Designing a nanobody against MotB

The target is the bacterial chemotaxis protein MotB: MLEIQDQILFDSGRAEIRQEAQVLLQKVAGIIAEVPNQIVVEGHTDNVPINTAQFPSNWELSVSRAVRVVRFFSEQQKLPAKRFIASGHGEFQPVATNLTVAGRAQNRRVNIIISDLNFLDGETRQNE

The starting nanobody, numbered sequentially along its chain: EVQLVESGGGLVQPGGSLRLSCAASGRTSSVDKMGWYRQAPGKGRELVAGIRASDGRTGYADSVKGRFTISRDNAKNTLYLQMNSLRPEDTAVYYCAFLAWRDDGGLDILVLYWGQGTLVTVSS

The predicted pose of the binder on its target:
């Protein structure tokens, strides 16, 4: 699992990937290209509420950031979109306290997971 | 977007039964797969049961096969997990998950949506 803090990937309050972060994501894409696995991209927020037309809640924000990373891999690195699953968890999977600035910064993150799981499919993994 | 809300969790004695519900709202027309995951204290999240939207094919983890039944209503907006013959090791937070296609600016992307979970405690 690769965990990347949002401030590395995104400017505050935005889902567009920072130009500086693209070099990091290109290196990650090189690794993804060498394995056949499904890739799960998970978005996470802190508990600071959001309610905009684009992002009615932290659920939508977290999904949108995950989708933006998937689009980078698919469109700019030419990896097949089928290899990726975008997931958003809103504020509900914290890794640190939301009571401090530092803790909230740790919670604002994107995880990139090379998965052996066949999500919701009992075919080849036999995890029925 | 899809929003999921689980319900039906609670405290139950070993051998008992519970029925979990997952109410889906928002755009549900592009759902590929639906299922239930659980997470016991100190453990990773594991697949419990899944159902494929296109043909209704189901799958179950070995630990629950024969005891749990996944189903959905005809409107496909609510997913159920019937849990029978419950055991203490079934104690976990149960999460509903929907895997759906989302059109994002002309690109179809698979998105996995999660609920907040419902706690099931099996204790004598």
């Amino acid at each position: 699992m690769l965990e990347i803090q949002d401030q590395i990937l995104f400017d505050s309050g935005r889902a567009e990937i920072r130009q500086e972060a693209q070099v990091l994501l290109q290196k990650v894409a090189g690794i993804i290209a060498e394995v056949p696995n499904q890739i799960v991209v998970e978005g996470h927020t802190d508990n600071v509420p959001i309610n905009t037309a684009q992002f009615p809640s932290n659920w939508e924000l977290s999904v949108s950031r995950a989708v933006r990373v998937v689009r980078f891999f698919s469109e700019q690195q030419k990896l097949p979109a089928k290899r990726f699953i975008a997931s958003g968890h809103g504020e509900f999977q914290p890794v640190a306290t939301n009571l401090t600035v530092a803790g909230r910064a740790q919670n604002r993150r994107v995880n990139i997971i090379i998965s052996d799981l066949n999500f919701l499919d009992g075919e080849t993994r036999q995890n029925e | 977007e899809v929003q999921l809300v689980e319900s039906g969790g609670g405290l139950v004695q070993p051998g008992g039964s519970l029925r979990l519900s997952c109410a889906a709202s928002g755009r549900t027309s592009s759902v590929d797969k639906m299922g239930w995951y659980r997470q016991a204290p100190g453990k990773g999240r594991e697949l419990v049961a899944g159902i494929r939207a296109s043909d209704g094919r189901t799958g179950y983890a070995d630990s629950v096969k024969g005891r749990f039944t996944i189903s959905r209503d005809n409107a496909k907006n609510t997913l159920y997990l019937q849990m029978n013959s419950l055991r203490p090791e079934d104690t976990a937070v149960y999460y509903c998950a929907f895997l759906a296609w989302r059109d994002d600016g002309g690109l179809d992307i698979l998105v996995l949506y999660w609920g907040q979970g419902t706690l099931v405690t099996v204790s004598s």

All structures here are models, so every effect on binding is a prediction rather than a measurement.

Q: What do M34A in CDR1 and L110Q in CDR3 do to the nanobody?

A: Computed binding goes down. Binder Met34 only grazed the target's Leu120, while Leu110 lay against target Ile85 and paired its backbone with Ala86, as neighboring strands do in a sheet. The variant has no reliable pose, so its contacts cannot tell us which replacement matters. The starting sequence remains the working design.

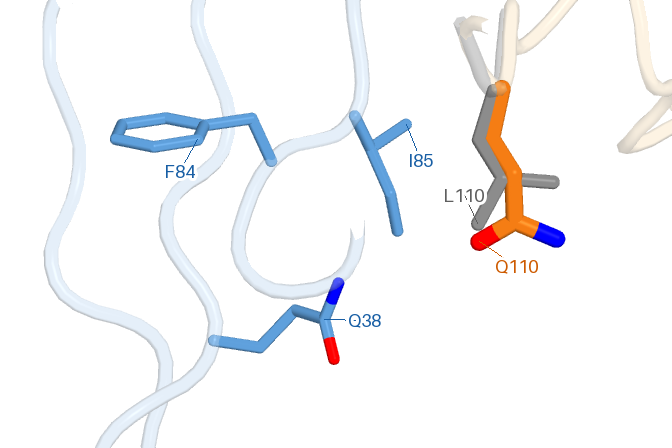
L110Q near target Gln38, Phe84 and Ile85, with the old side chain gray, the new one orange and target residues blue. Throughout, dashed lines are the polar contacts of just the one model drawn; the discussion ignores those that don't recur across predictions.

Q: How do L99T and R102N, both in CDR3, fare?

A: They bring a large predicted loss, and neither is kept. Binder Leu99 rested on the target's strand residue Ile85, and Arg102 brushed its helix at Val63 and Val67. Threonine offers less hydrophobic surface than leucine, a possible cost, but no trustworthy pose emerges to test that idea.

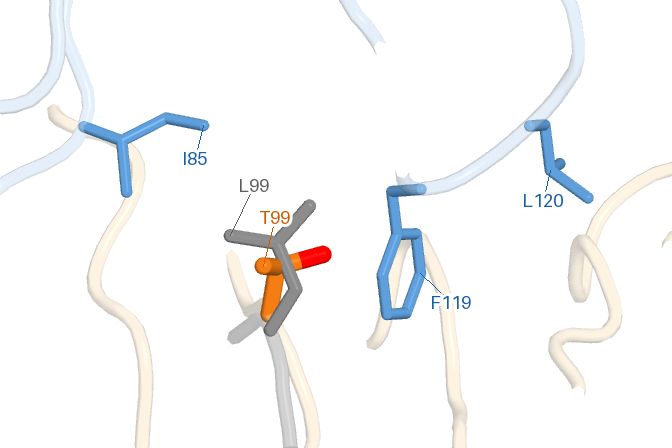
L99T with target Ile85, Phe119 and Leu120.

Q: What about G59D in CDR2, with L99K and L107I in CDR3?

A: This variant is expected to be a much weaker binder and is set aside. Binder Gly59 had no consistent contact, Leu99 met target Ile85, and Leu107 leaned on target Arg71 and Glu75. A charged lysine seems a poor partner for isoleucine, though the new placement is too uncertain to single it out.

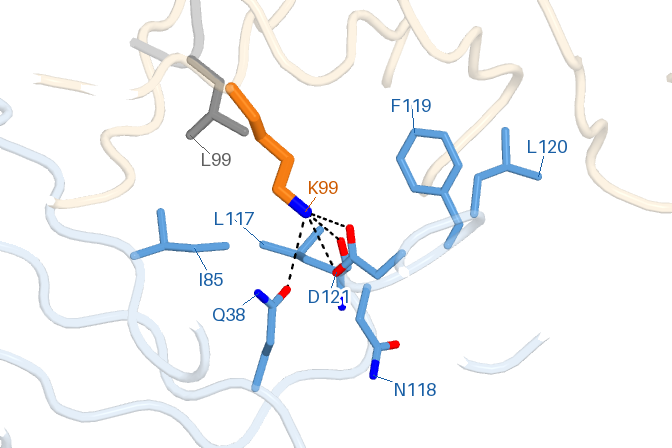
L99K with nearby target residues including Ile85, Phe119 and Leu120.

Q: Next, how does G59L combine with D104T and L110H?

A: The combination is far inferior by the score and is dropped. Binder Asp104 touched target Val67 and held Arg71 through a salt bridge and a backbone hydrogen bond. Threonine cannot supply that charge, and histidine puts a polar ring where Leu110 met target Ile85. Position 59 had no steady partner to lose. Without a dependable pose, the cause stays open.

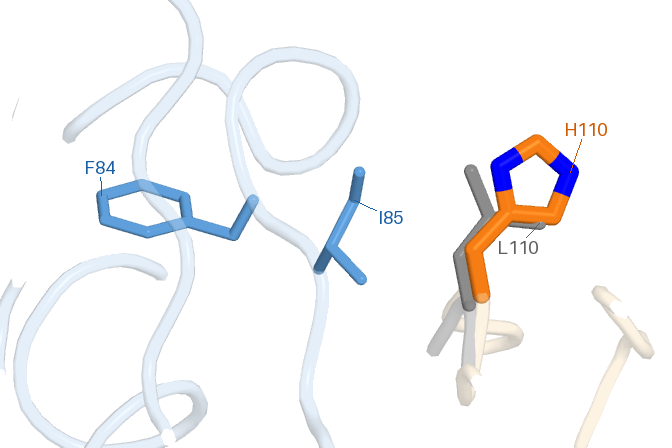
L110H beside target Phe84 and Ile85.

Q: What happens with F98N and R102K in CDR3?

A: Computed binding falls sharply, and the working design stays. Binder Phe98 barely reached target Leu120, and Arg102 only skimmed Val63 and Val67. Such light contacts do not explain the drop, and the variant's pose is unresolved. Phe98 might support the nanobody's own structure.

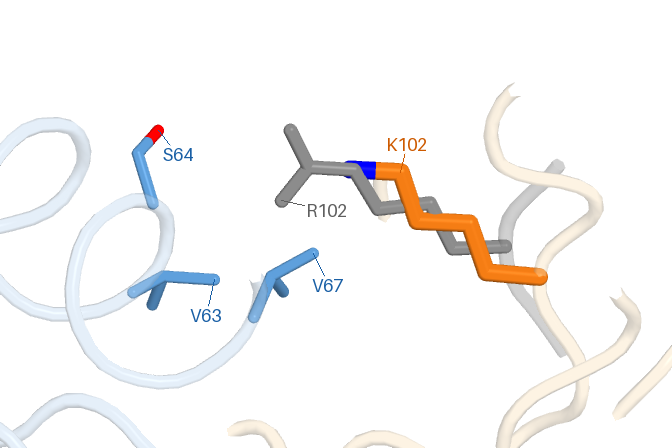
R102K with target Val63, Ser64 and Val67.

Q: Where do G59P, D104E and L107Q take the design?

A: To a predicted gain, and all three enter the working design. Binder Pro59 reaches the target's loop at Asp121, where glycine had no steady contact. Glu104 stays on target Val67 but lacks the aspartate's bonds to Arg71. Gln107 gives up leucine's contact with Arg71 and Glu75, instead hydrogen bonding to target Ser74 and touching Ala81. An amide plausibly suits this partly polar helix surface, although the credit belongs to the trio.

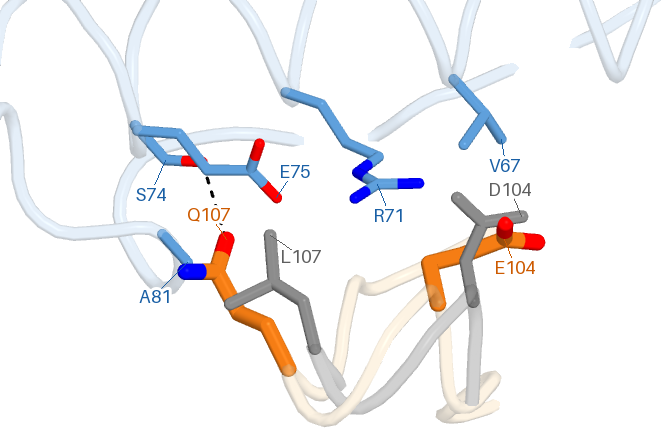
L107Q and D104E with target Val67, Arg71, Ser74, Glu75 and Ala81.

Q: What comes of pairing R102M with L110Q?

A: The pair is expected to hurt badly and is discarded. Binder Arg102 lightly touched target Val63, Ser64 and Val67, while Leu110 sat on Ile85 and bonded to Ala86. No credible pose results. Asparagine, lysine and methionine at 102 have now all accompanied large predicted losses, so the arginine may matter more than its contacts suggest.

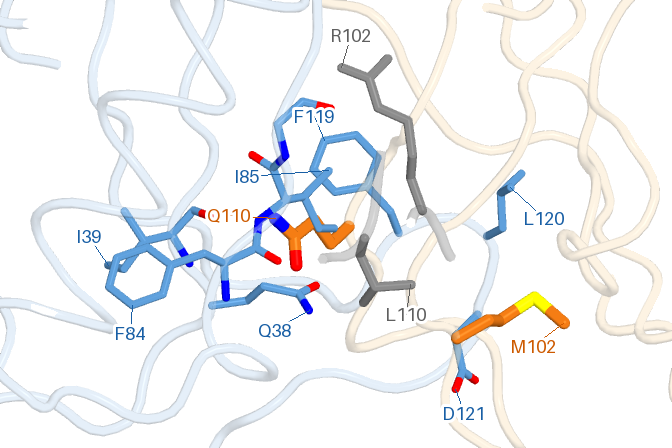
L110Q and R102M, laid onto the earlier design's pose, with target residues including Phe84, Ile85 and Ala86.

Q: And L110Q alongside its CDR3 neighbor V111I?

A: Computed binding goes up, and both are carried forward. Binder Gln110 preserves the contact with target Ile85 and the backbone pairing with Ala86, which needs no particular side chain. The larger Ile111 keeps valine's contact with Ala86 and also reaches target Val63, while Gln107 slips off Ala81. Glutamine at 110 is evidently tolerated here, so its earlier predicted losses may reflect the accompanying replacements or the surrounding sequence.

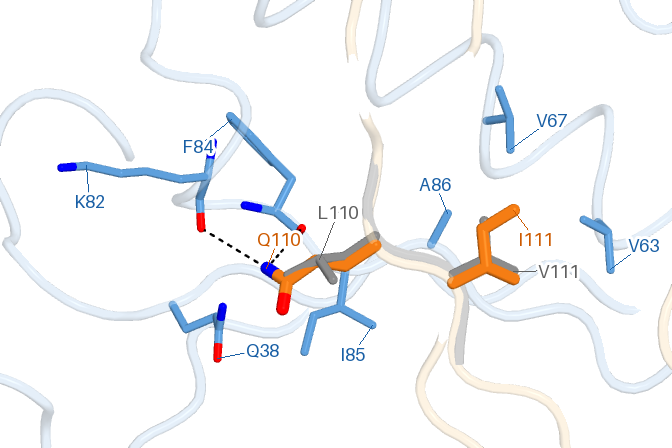
L110Q and V111I with target residues including Val63, Phe84, Ile85 and Ala86.

Q: What is the effect of R57K in CDR2 and G105D in CDR3?

A: Predicted binding is about the same, so the working design stands. Neither arginine nor lysine at binder position 57 has a steady partner. Asp105 rests against target Arg71 and forms a salt bridge, where glycine hardly touched it. Exposed charges must shed water to pair, which may cancel the benefit.

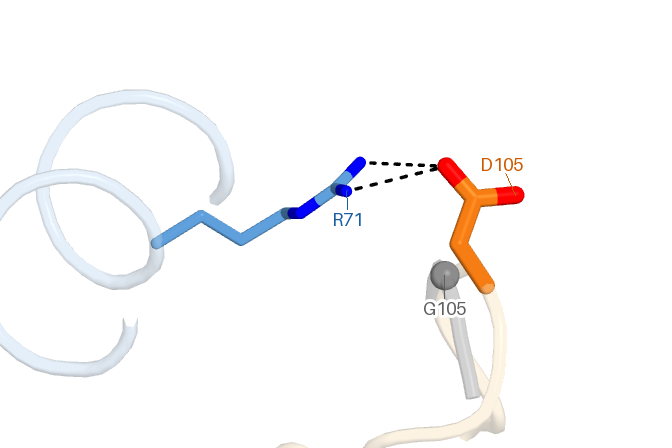
G105D beside target Arg71.

Q: How does the design respond to K33I in CDR1 and E104Y in CDR3?

A: It is expected to be a weaker binder, and both are rejected. Binder Ile33 adds target Phe119 to lysine's contact with Leu120, and Tyr104 stays on target Val67. Elsewhere, binder Leu47 moves from Leu120 to Phe119, Ala97 leaves Leu120, and Tyr37 loses its hydrogen bond to that residue's backbone. Binder Trp101 gains target Lys82, but Glu1 sits near the like-charged target Glu60. The disturbed hold on Leu120 may outweigh the added contacts.

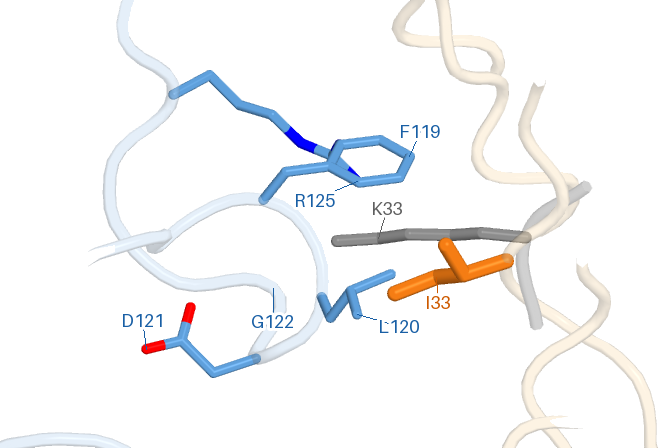
K33I with target residues including Phe119, Leu120 and Asp121.

Q: What do A97Y, G105I and I109T do together in CDR3?

A: They give a steep predicted loss and go no further. Binder Ala97 sat against target Leu120, Gly105 grazed Arg71, and Ile109 covered Val70 and Arg71. Tyrosine could crowd Leu120, isoleucine could restrict the binder's loop, and threonine offers Val70 less hydrophobic surface. All are guesses, since the model finds no convincing pose.

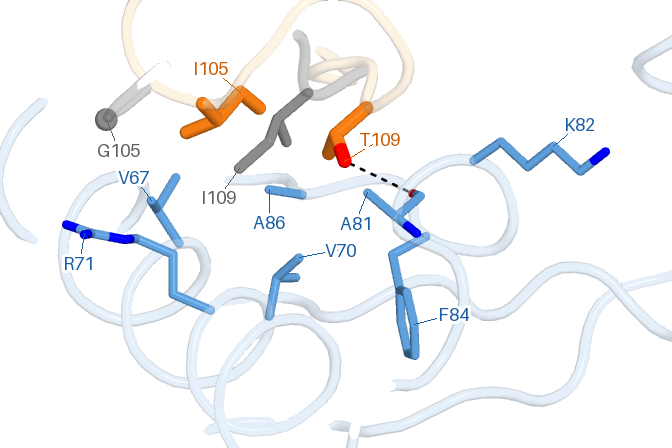
I109T and G105I with target residues including Val67, Val70 and Arg71.

Q: How about tyrosines in CDR2 and CDR3, through R57Y and I109Y?

A: Computed binding drops a long way, so neither stays. Binder Tyr57 just brushes target Glu128, where arginine had no regular contact. Tyr109 lands on target Val67 instead of Val70 and Arg71, and binder Glu104 loses Val67. Binder Tyr37's hydrogen bond and Ala97's contact with target Leu120 also vanish. The ring at 109 may be too bulky for isoleucine's place on the helix.

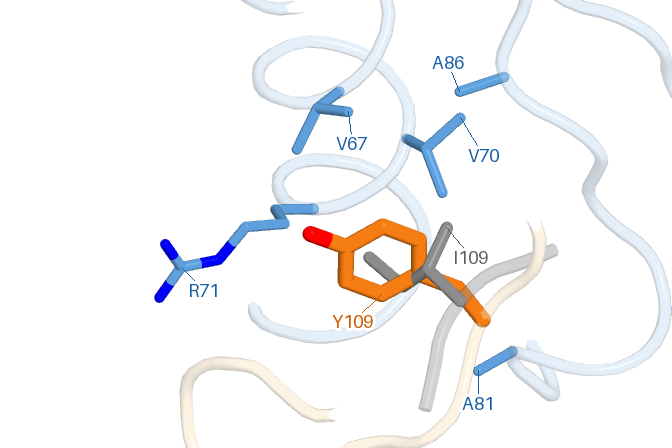
I109Y with target residues including Val67, Val70 and Arg71.

Q: What follows from A53V in CDR2 and I109L in CDR3?

A: The pair is expected to help, and both join the working design. Binder position 53 has no steady target contact before or after. Leu109 keeps target Val70 and releases Arg71, while binder Leu112 gains target Ile85 and Ile111 loses Val63. Leucine's different branching may seat the loop better along the target strand, though an indirect contribution from Val53 is possible.

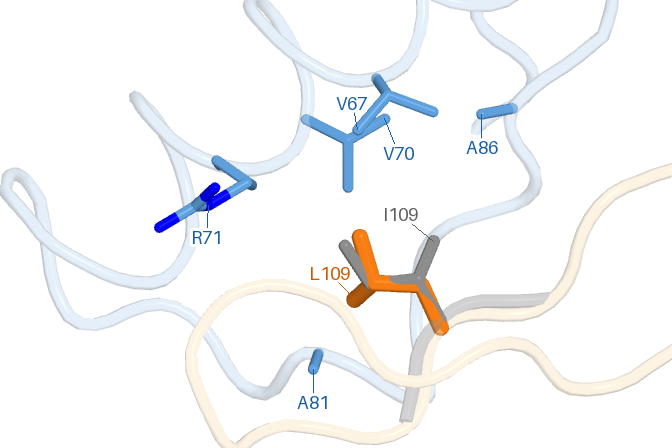
I109L with target residues including Val70, Arg71 and Ala86.

Q: What do asparagines do in CDR3, as L99N and Q107N?

A: The result is far inferior by the score and is not adopted. Binder Asn99 touches target Phe119 instead of Ile85. Asn107, one carbon shorter than glutamine, loses the hydrogen bond to target Ser74 and barely meets Glu75, suggesting that reach matters. Binder Tyr37 and Gln110 also lose hydrogen bonds to the backbones of target Leu120 and Phe84, respectively, and Ala97 comes off Leu120.

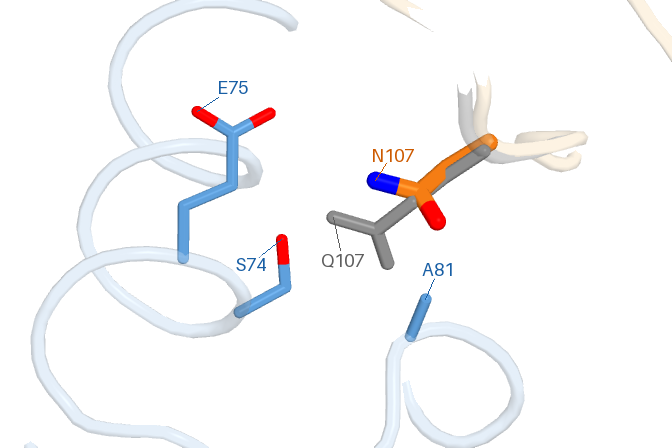
Q107N with target Ser74, Glu75 and Ala81.

Q: What happens when E104D restores the original aspartate alongside Q107F?

A: There is a predicted loss, and the working design is unchanged. Binder Asp104 trades target Val67 for a salt bridge and backbone hydrogen bond with Arg71. Phe107 spreads over target Arg71, Ser74, Glu75 and Ala81 but cannot make glutamine's hydrogen bond. Binder Leu109 slides from target Val70 to Val67, Gln110 loses its bond to Phe84, and Glu1 leaves Glu60. Broader coverage apparently does not repay those disruptions.

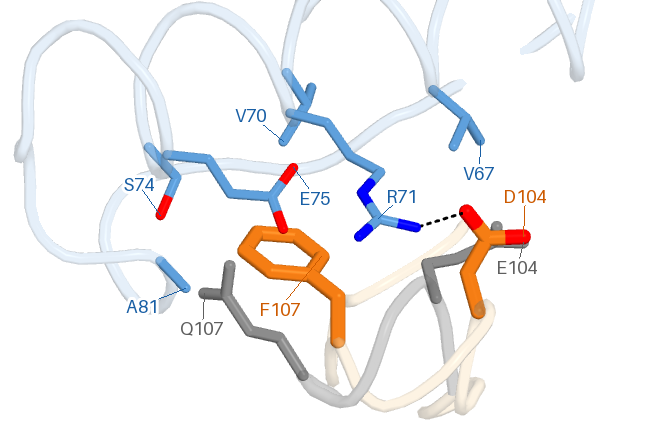
Q107F and E104D with target residues including Val67, Arg71, Ser74 and Glu75.

Q: How do L99F and Q107R play out?

A: They are expected to hurt considerably and are left behind. The pose shifts, with binder Phe99 touching target Asn118 and Phe119 as well as Ile85. Arg107 loses target Ser74 and finds no steady partner. Binder Lys33 leaves target Leu120 to hydrogen bond with Asn118 and the Phe119 backbone, and Tyr37 lets go of Leu120. The larger ring may displace that target loop, though the arginine could also be responsible.

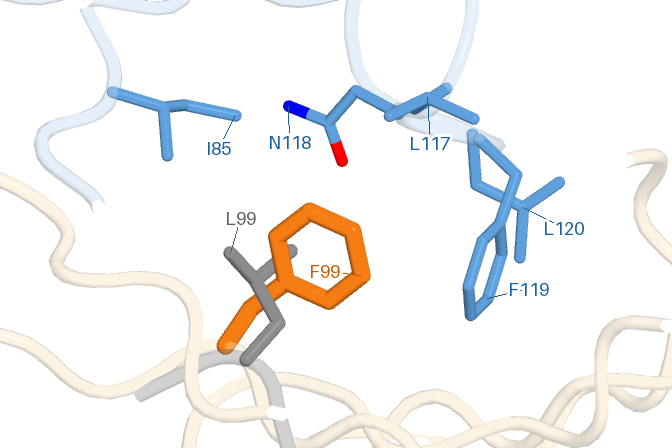
L99F with target residues including Ile85, Asn118, Phe119 and Leu120.

Q: What about G35Y in CDR1 with D108T in CDR3?

A: Computed binding goes down, and neither is retained. Binder Tyr35 presses on target Leu120, which glycine barely touched, but framework residues Tyr37 and Leu47 lose their hold on it. Position 108 only grazes target Ala81 either way. The new ring probably takes up room that Leu120 needs.

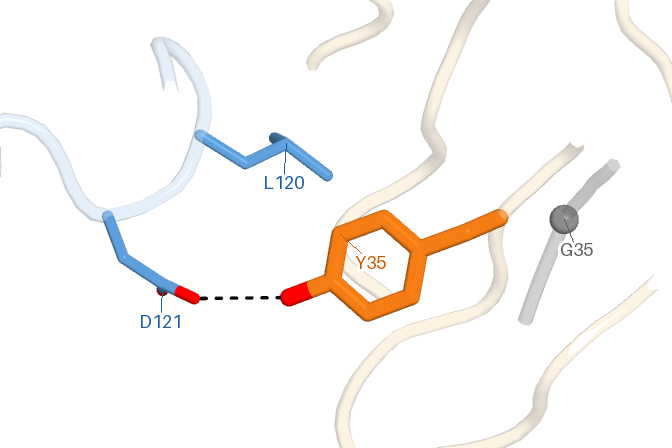
G35Y with target Leu120 and Asp121.

The best design overall is the working design reached with A53V and I109L: EVQLVESGGGLVQPGGSLRLSCAASGRTSSVDKMGWYRQAPGKGRELVAGIRVSDGRTPYADSVKGRFTISRDNAKNTLYLQMNSLRPEDTAVYYCAFLAWRDEGGQDLQILYWGQGTLVTVSS

It also carries G59P, D104E, L107Q, L110Q and V111I. It is expected to be a much stronger binder than the start, and its interface is modeled with confidence.

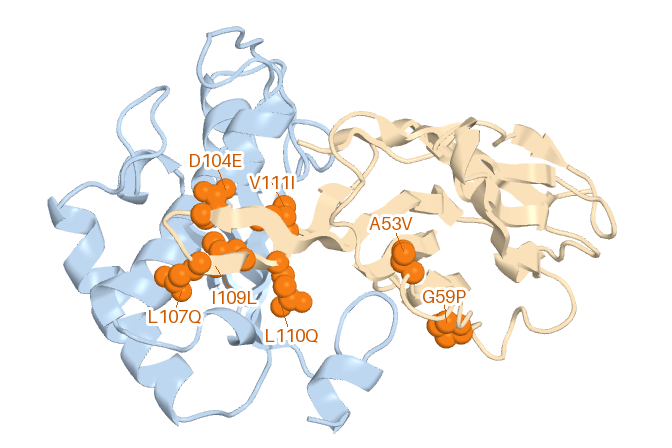
The final complex, with the target pale blue, the binder pale orange and side chains that differ from the start as orange spheres.

What does MotB want from a binder? Because replacements always came in groups, preferences at single positions are inferences. The predictions favor a CDR3 that runs along the target strand, with binder Gln110 and Leu112 pairing backbones with Ala86 and Gln110 also bonding to Phe84. Target Ile85 appears to suit a medium aliphatic partner at binder position 99, since polar, charged and aromatic alternatives to leucine all accompanied large predicted losses.

On the target's helix, the predictions favor binder Leu109 against Val70, Glu104 against Val67, and a glutamine at 107 long enough to hydrogen bond with Ser74. In its loop, Leu120 is best left nestled among binder Lys33, Tyr37, Leu47 and Ala97, with Pro59 on neighboring Asp121 and Arg57 forming a salt bridge to target Glu123. The binder's framework completes the interface, with Glu1 and Gln3 at target Glu60, Arg45 and Trp114 at His89, Tyr95 at Gln93, and Gln116 at Trp59 and Phe92.

The predictions argue against large rings at binder positions 35, 97, 99 and 109, against replacing Arg102, and against pursuing a salt bridge to target Arg71 for its own sake. They also disfavor new contacts that come at the cost of binder Tyr37's hydrogen bond to the backbone of target Leu120.